# Mutating an antibody Fv against a purine NTP pyrophosphatase

The target was a bacterial non-canonical purine NTP pyrophosphatase.

Target sequence: MTNIVYATTNQGKFSEVQKLFAGHNMTIHSVAEYNVNIDVDETGTTLEENAILKAEAYRDAIRGDVIVLGDDTGVEIDALGGEPGIKVRRWKGYKMTDKEIITYAMKRLKDVPENKRTAQFRTVIAVAKRGVATRTFSGILPGRIVAEPHKYREEGLPFQPLFFATEYNQMLYQIHTLPMSEKLAQNIITHRERAVISAIPYLMSVI

Starting Fv, with heavy and light chains each numbered sequentially: VH: QVQLVQSGAEVKKPGASVKVSCKAFGYTFTEYRMHWVRQAPGQGLEWVGWINANNGDTNYAQKFQGRVTMTRDTSISTAYMELSRLRSDDTAVYYCARNKQYSFDLLIWGQGTMVTVSS VL: DIQMTQSPSSVSASVGDRVTIACRASESVTYLFNWYQQRPGKAPQLLIYAADDLESGVPSRFSGSGSGTDFTLTINSLQPEDFATYYCQQYFFLKLTFGGGTKLEIK

Here is the predicted structure of the unmutated complex.
């Protein structure tokens, strides 16, 4: 049985995928199980390229026959021509803090009416296996950027206090912490979950 | 002008049902949830549940699960709360309240509807 | 459901006094926490949101503090219109719970 390994050190991302996999009778393994110490330079110009870079770097660093999931997530704001896109953490050309990202988003959108601040989260999952061309799968959560950020903060997730998911009439900071039972009761599926769900038929075909 | 206007007072016997209405004015009804909060005489506030006006999804406090039904009619911007199998301790003022768009801060409140359950 | 324990249940005070009211959540609610004022015969009114931000039109003598599980409402220099009942409220996990209320009475 080929192990499926998620190439992330983010506990929130791992937990979300783990819960989803359990619901499909699938198991996801952490990179921590493999004693891999690599630093992946995200030099791609698209979410797909960056997701592929991560997945393939970890696939190559892990001995044996494994399937590796890599991901990249971006925020695409229509009024800003799709910015920040892939460059959320480096929106101004350098590594920014969560506070800097929030402040900059509000500055860039100051003259944009709230109902015109349409945006989307997009996650791409890359599935890498030795001897097979890497495949990518995308998931989108549409919404808009609010004028007044909520005070809620979670380190590493600067758009949670800014993003309103229009499909659900709900802020992302309220969605992200929901237990699976509440998400199912309200039919809430995140952009990451949408990407992983779209990859599951392929994953089942290559394990 | 944002306003919530509720239906009038009701007197019911134990075992009956009551349906309270809440009509919204001055905002886009489908962009918010409507919450229902009750207050028995001399008692505190008790959240009953909410309805998402956009898609009709509901969330009820565990105490009311199985006895409460919340609905809405988007064509007339009206939310409803129906409570069944009434008992005397359901005697209360029932408020509708609208959250802020980006939080569950209950900013806009209806005037309240007194429901009295007595033999 | 997250339980909200509010204390004291009542307090007697004079105009000009400083009063503090406490609220404890059974588990962390982060900053998803509000205070309401309810005058007799009226619907509740939002007073403080996000634990410590004053709602528009609320006098600066009101202040909130805390995060996570322990929250405090402070009223500096009580005025006659401040004699009312105060409720805390949380909305973590998309569900709401109110505290039991604190009745502030004139001495």
């Amino acid at each position: 049985m080929t192990n499926i390994v998620y190439a992330t050190t983010n506990q929130g991302k791992f937990s979300e995928v783990q819960k989803l996999f359990a619901g499909h009778n699938m198991t996801i393994h952490s990179v921590a199980e493999y004693n891999v110490n690599i630093d992946v330079d995200e030099t791609g110009t698209t979410l797909e390229e960056n997701a592929i870079l991560k997945a393939e770097a970890y696939r190559d660093a892990i001995r044996g026959d494994v399937i590796v999931l890599g991901d990249d997530t971006g925020v695409e704001i229509d009024a800003l021509g799709g910015e920040p896109g892939i460059k959320v953490r480096r929106w101004k050309g350098y590594k920014m803090t969560d506070k800097e990202i929030i402040t900059y988003a509000m500055k860039r959108l100051k003259d944009v009416p709230e109902n015109k601040r349409t945006a989307q989260f997009r996650t791409v999952i890359a599935v890498a296996k030795r001897g097979v061309a890497t495949r990518t799968f995308s998931g989108i959560l549409p919404g808009r950027i609010v004028a007044e950020p909520h005070k809620y903060r979670e380190e590493g997730l600067p758009f949670q206090p800014l993003f309103f998911a229009t499909e659900y009439n709900q802020m992302l900071y309220q969605i992200h912490t929901l237990p699976m039972s509440e998400k199912l009761a309200q039919n809430i599926i995140t952009h990451r979950e949408r990407a992983v769900i779209s990859a599951i038929p392929y994953l089942m075909s290559v394990i | 002008q944002v306003q919530l206007v509720q239906s009038g007072a009701e007197v019911k016997k134990p075992g009956a049902s009551v349906k309270v209405s809440c009509k919204a004015f001055g905002y886009t009804f489908t962009e918010y949830r409507m919450h229902w909060v009750r207050q028995a005489p001399g008692q505190g506030l008790e959240w009953v549940g909410w309805i998402n006006a956009n898609n009709g999804d509901t969330n009820y406090a565990q105490k009311f699960q199985g006895r409460v039904t919340m609905t809405r009619d988007t064509s007339i911007s009206t939310a409803y709360m129906e409570l069944s199998r009434l008992r005397s301790d359901d005697t209360a003022v029932y408020y509708c309240a609208r959250n802020k768009q980006y939080s569950f801060d209950l900013l806009i409140w209806g005037q309240g509807t007194m429901v009295t359950v007595s033999s | 459901d997250i339980q909200m324990t509010q204390s004291p249940s009542s307090v007697s005070a004079s105009v000009g006094d400083r009063v503090t009211i406490a609220c404890r959540a059974s588990e962390s609610v982060t900053y998803l926490f509000n205070w309401y004022q309810q005058r007799p015969g009226k619907a509740p009114q939002l007073l403080i949101y996000a634990a410590d931000d004053l709602e528009s039109g609320v006098p600066s003598r009101f202040s909130g503090s805390g995060s996570g599980t322990d929250f405090t409402l402070t009223i500096n220099s009580l005025q006659p219109e401040d004699f009312a009942t105060y409720y805390c409220q949380q909305y973590f996990f998309l569900k709401l719970t109110f505290g039991g209320g604190t009745k502030l009475e004139i001495k």

All structures and binding effects described here were computed, not measured.

## 1. Light L94→K

The first design examined lysine in place of light L94, a CDR-L3 residue that lay against target Q170, Q174 and L178. Predicted binding was diminished, and the starting design stayed. The variant could not be placed reliably, but a charge probably suited this partly nonpolar site less well than leucine.

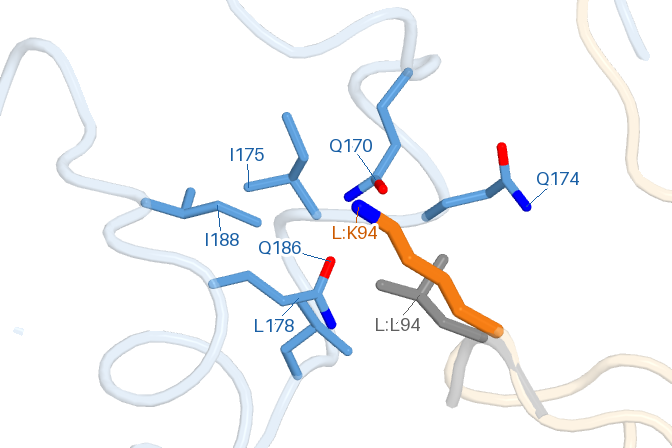
Light L94→K, laid onto the earlier design's pose, with the old side chain gray, the new one orange and target residues including Q170, Q174 and L178 blue. Only one of the repeated predictions is pictured each time, with dashes for its possible hydrogen bonds; the discussion ignores those that don't recur across predictions.

## 2. Heavy Y102→W

In CDR-H3, heavy Y102 hydrogen-bonded to target E114 and R144, nestled against E114, V146, F164 and M171, and bonded through its backbone to Y173. According to the prediction, the tryptophan variant bound worse than the starting design. Its pose was uncertain. Tryptophan lacks the hydroxyl and may have been too large for the site.

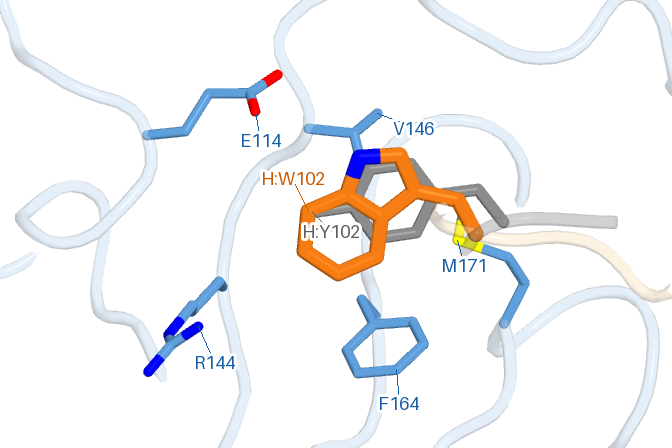
Heavy Y102→W among target E114, R144, V146, F164 and M171.

## 3. Light A50→E

Light A50, in CDR-L2, touched target K151 and made a backbone hydrogen bond to it. Introduced into the starting design, glutamate loosened predicted binding. No dependable structure emerged. Although its charge complements lysine, glutamate may have crowded a spot already flanked by acidic light D52 and D53.

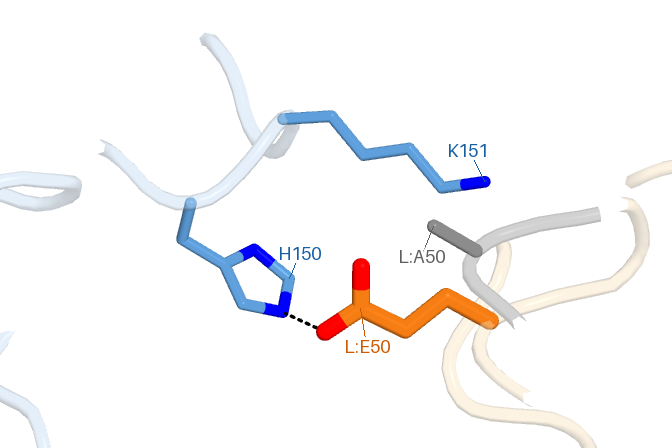
Light A50→E beside target H150 and K151.

## 4. Light D52→Y

Light D52, also in CDR-L2, formed a salt bridge with target K151. With tyrosine there, predicted binding was down, and the starting design again stayed. The new contacts were unresolved, but a neutral ring cannot form a salt bridge, which likely mattered.

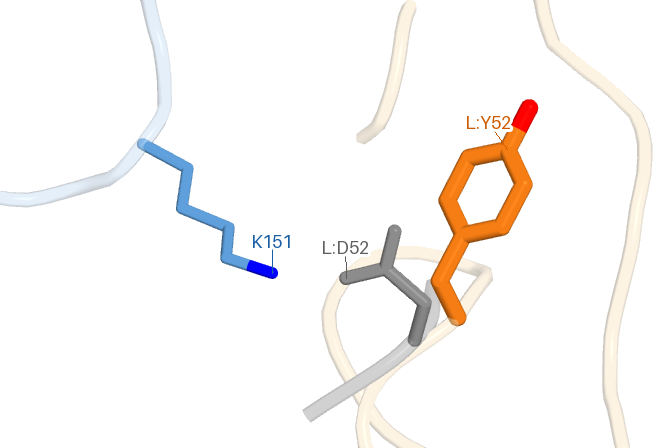
Light D52→Y beside target K151.

## 5. Light F93→G

Light F93, in CDR-L3, rested on target T177 and P179. The mutation to glycine was a large predicted improvement and was carried forward.

The light G93 backbone hydrogen-bonded to target T177. Elsewhere, heavy R33 gained a bond to the backbone of target Y168, and light Y91 met target Q174. Removing the ring may have given the loop the room and flexibility to bring its backbone closer.

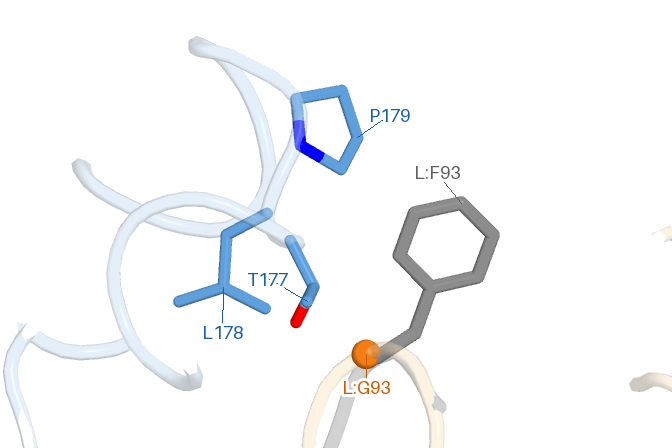
Light F93→G near target T177, L178 and P179.

## 6. Light D52→W

This design put tryptophan in place of light D52, a salt-bridge partner of target K151. The computed result was a binder likely far looser than the best design so far. It yielded no trustworthy pose. Both aromatic replacements removed a charge and added bulk, and either change could have been responsible.

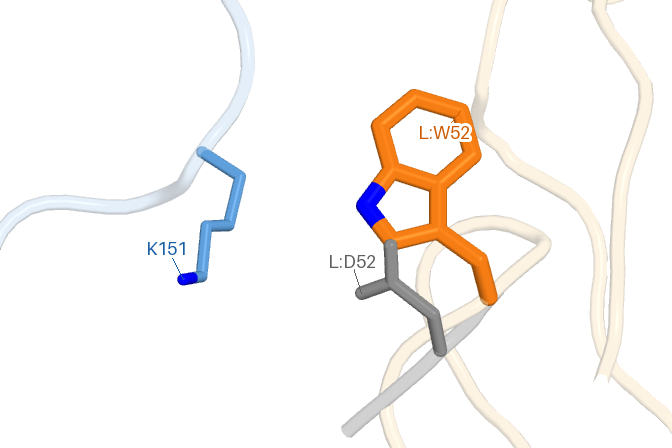
Light D52→W beside target K151.

## 7. Heavy S103→T

Next, threonine replaced heavy S103, a CDR-H3 residue that only grazed target Y173 and Q174. Predicted binding was greatly diminished, so serine stayed. Threonine brushed target H150 and Y173, and these faint contacts did not explain the drop. There may have been no room for another methyl group.

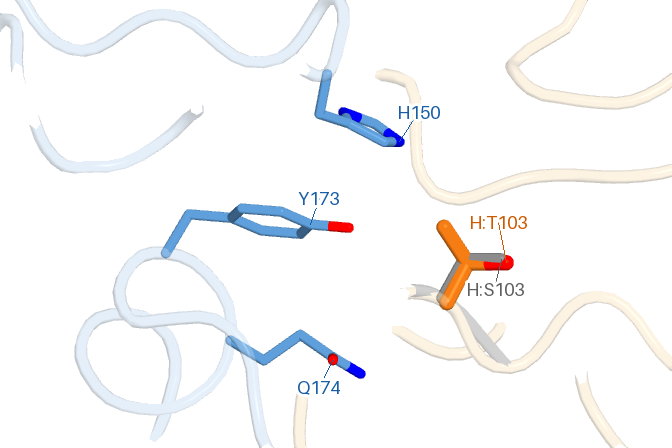
Heavy S103→T near target H150, Y173 and Q174.

## 8. Heavy F104→R

Heavy F104, in CDR-H3, leaned on target Q174. The arginine variant was predicted to bind far worse than the best design so far. Its placement was unreliable, but a flexible, charged side chain plausibly could not reproduce the ring's packing.

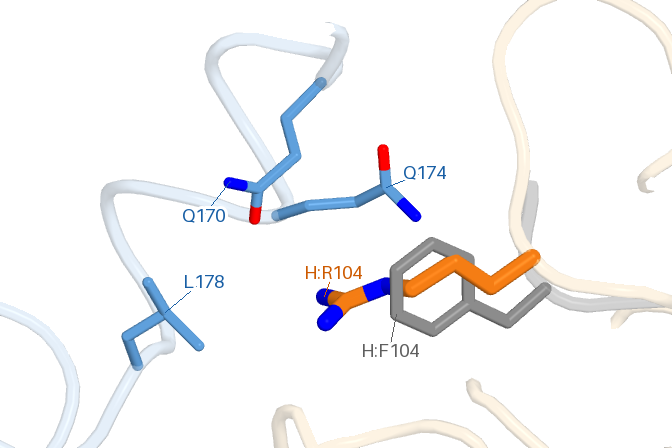
Heavy F104→R near target Q170, Q174 and L178.

## 9. Heavy S103→N

Asparagine was tried at heavy S103, which had only marginal contact with target Y173 and Q174. Built into the best design so far, it sharply loosened predicted binding.

Heavy N103 hydrogen-bonded to target Y173, but the backbone bonds from heavy Y102 to target Y173 and from light G93 to target T177 disappeared. The larger side chain apparently made its bond by displacing other parts of the interface.

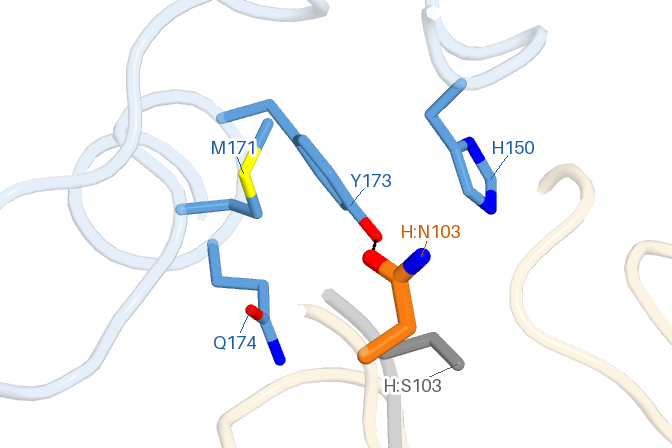
Heavy S103→N among target H150, M171, Y173 and Q174.

## 10. Heavy R33→I

Heavy R33, in CDR-H1, hydrogen-bonded to target Q170 and to the backbone of target Y168 and N169. With isoleucine, predicted binding was up, and the mutation was kept alongside light G93.

Heavy I33 packed against target N169 and Q170. The heavy Y32 backbone gained a bond to target N169, and heavy N52 and N55 bonded to the backbone of target E167. Light Y91 lost its bond to target H150 and its packing against Q174. The shorter side chain perhaps let neighboring residues settle closer, outweighing the lost bonds.

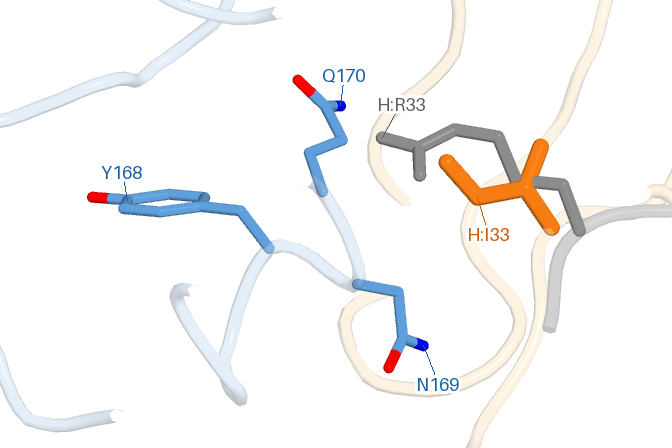
Heavy R33→I beside target Y168, N169 and Q170.

## 11. Light F92→K

Light F92, in CDR-L3, sat against target T177. The lysine variant was predicted to be on par with the best design so far and was not kept. Lysine still lay against target T177, and light Y91 regained its bond to target H150. Lysine's hydrocarbon stem could apparently stand in for the ring.

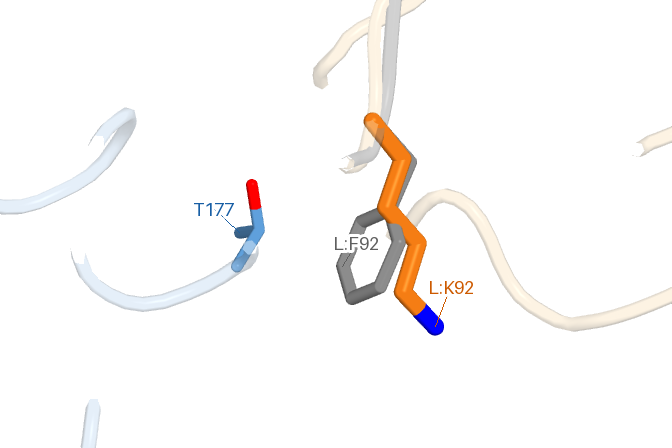
Light F92→K beside target T177.

## 12. Light L94→G

This design examined glycine at light L94, removing the side chain that contacted target Q170, Q174 and L178. Predicted binding was greatly diminished, and leucine stayed.

Glycine scarcely reached target L178. Heavy Q101 lost its packing with target F164, light T30 its packing with target Y152, and light A50 its backbone bond to target K151. Together with the lysine result, this suggested that leucine's nonpolar bulk helped seat the whole Fv.

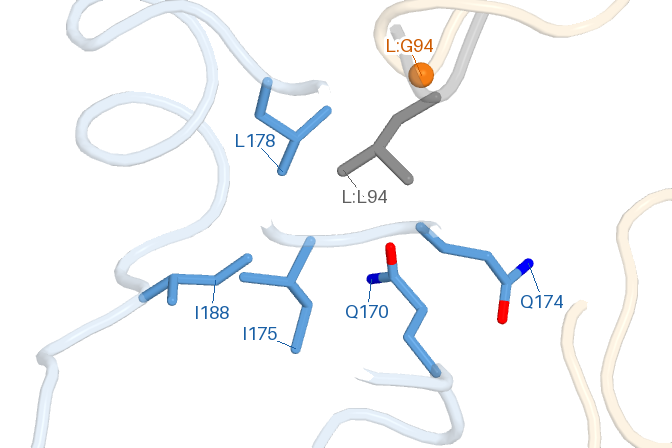
Light L94→G among target Q170, Q174, I175, L178 and I188.

## 13. Heavy E31→Y

Heavy E31, in CDR-H1, made only glancing contact with target N169. According to the prediction, the tyrosine variant bound about as well as the best design so far, which was retained. Tyrosine merely skimmed target F164 and N169, so the position was probably too peripheral to matter much.

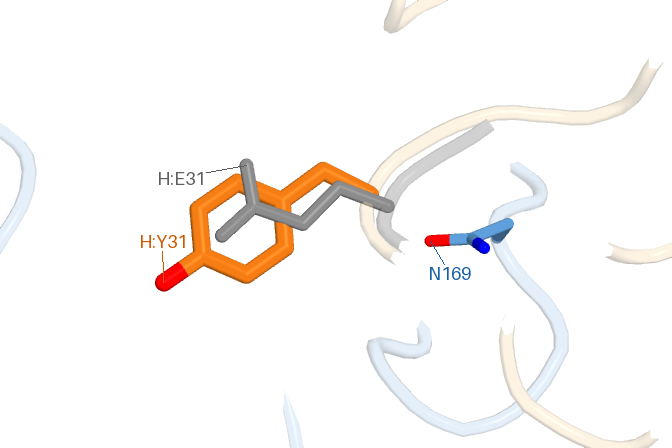
Heavy E31→Y near target N169.

## 14. Light Y31→V

Light Y31, in CDR-L1, lay against target K151. Valine tightened predicted binding and was carried forward. It kept the contact with target K151, while neighboring light L32 gained packing against target Y152. The smaller side chain may have let the loop fit more snugly.

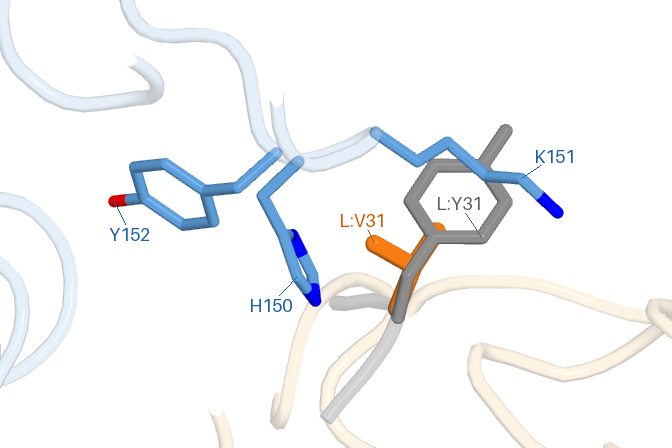
Light Y31→V beside target H150, K151 and Y152.

## 15. Heavy S103→G

Glycine replaced heavy S103, which still just brushed target Y173 and Q174. Predicted binding was essentially flat, and serine stayed. Glycine made the same faint contacts, and light Y91 again met target Q174. The serine hydroxyl therefore seemed dispensable.

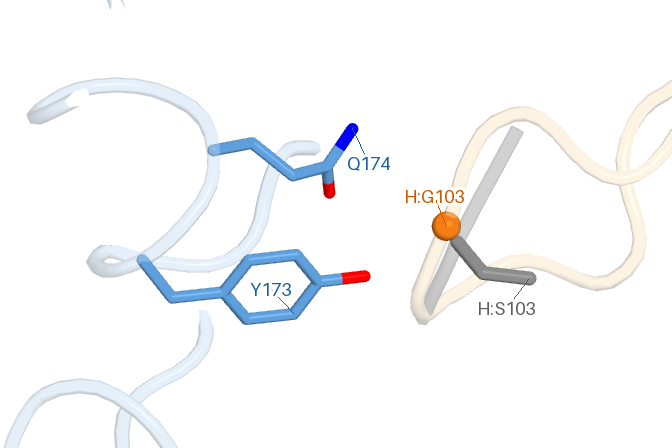
Heavy S103→G near target Y173 and Q174.

## 16. Heavy S103→E

Glutamate was then placed at heavy S103, where serine lightly touched target Y173 and Q174. The mutation was a large predicted setback and was dropped.

Heavy E103 pressed against target H150 and Y173 and hydrogen-bonded to Y173, while heavy W50 gained packing with target Q186. However, heavy N52 lost its bond to the target E167 backbone, heavy N59 its bond to target Q186, and heavy Q101 its packing with target F164. Every larger residue tried here fared badly while glycine was tolerated, suggesting a size limit.

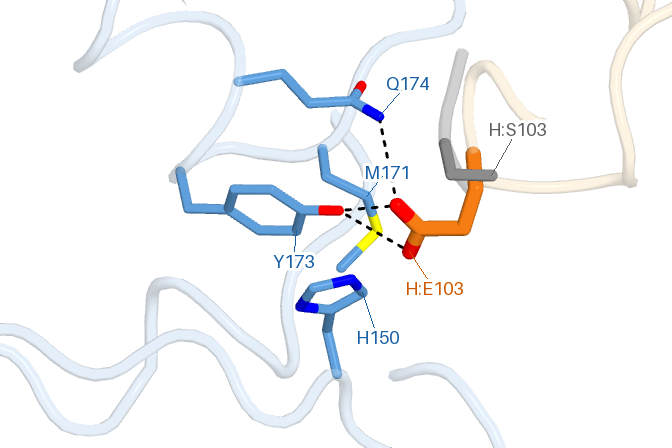
Heavy S103→E among target H150, M171, Y173 and Q174.

## The final design and what the target favored

The best design overall combined light F93→G, heavy R33→I and light Y31→V. It was predicted to bind far better than the start, with a confidently modelled interface.

Final sequence: VH: QVQLVQSGAEVKKPGASVKVSCKAFGYTFTEYIMHWVRQAPGQGLEWVGWINANNGDTNYAQKFQGRVTMTRDTSISTAYMELSRLRSDDTAVYYCARNKQYSFDLLIWGQGTMVTVSS VL: DIQMTQSPSSVSASVGDRVTIACRASESVTVLFNWYQQRPGKAPQLLIYAADDLESGVPSRFSGSGSGTDFTLTINSLQPEDFATYYCQQYFGLKLTFGGGTKLEIK

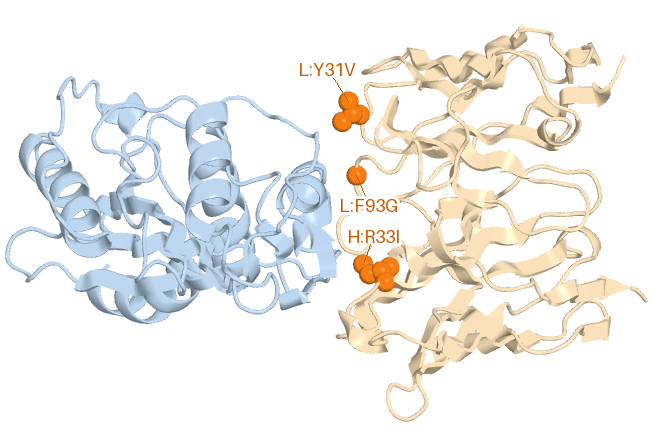
The final complex, with the target pale blue, the binder pale orange and side chains that differ from the start as orange spheres.

The predictions favored keeping the side chains that appeared to carry the interface. These were tyrosine at heavy 102, for its hydrogen bonds and packing around target E114, R144 and F164; leucine at light 94 and phenylalanine at heavy 104, for nonpolar bulk near target Q170 and Q174; and an acid at light 52, which joined light D53 in pairing with target K151.

Elsewhere they favored smaller residues: glycine at light 93, whose backbone bonded to target T177, and compact nonpolar side chains at heavy 33 and light 31, against target N169 and K151 respectively. Heavy 31 and light 92 each tolerated the one substitution tried.

The predictions argued against anything larger than serine at heavy 103, tryptophan at heavy 102, glutamate at light 50, aromatics at light 52, glycine at light 94, and positive charge at light 94 or heavy 104. They did not consistently reward a new hydrogen bond, so each mutation was best judged by its effect across the whole interface.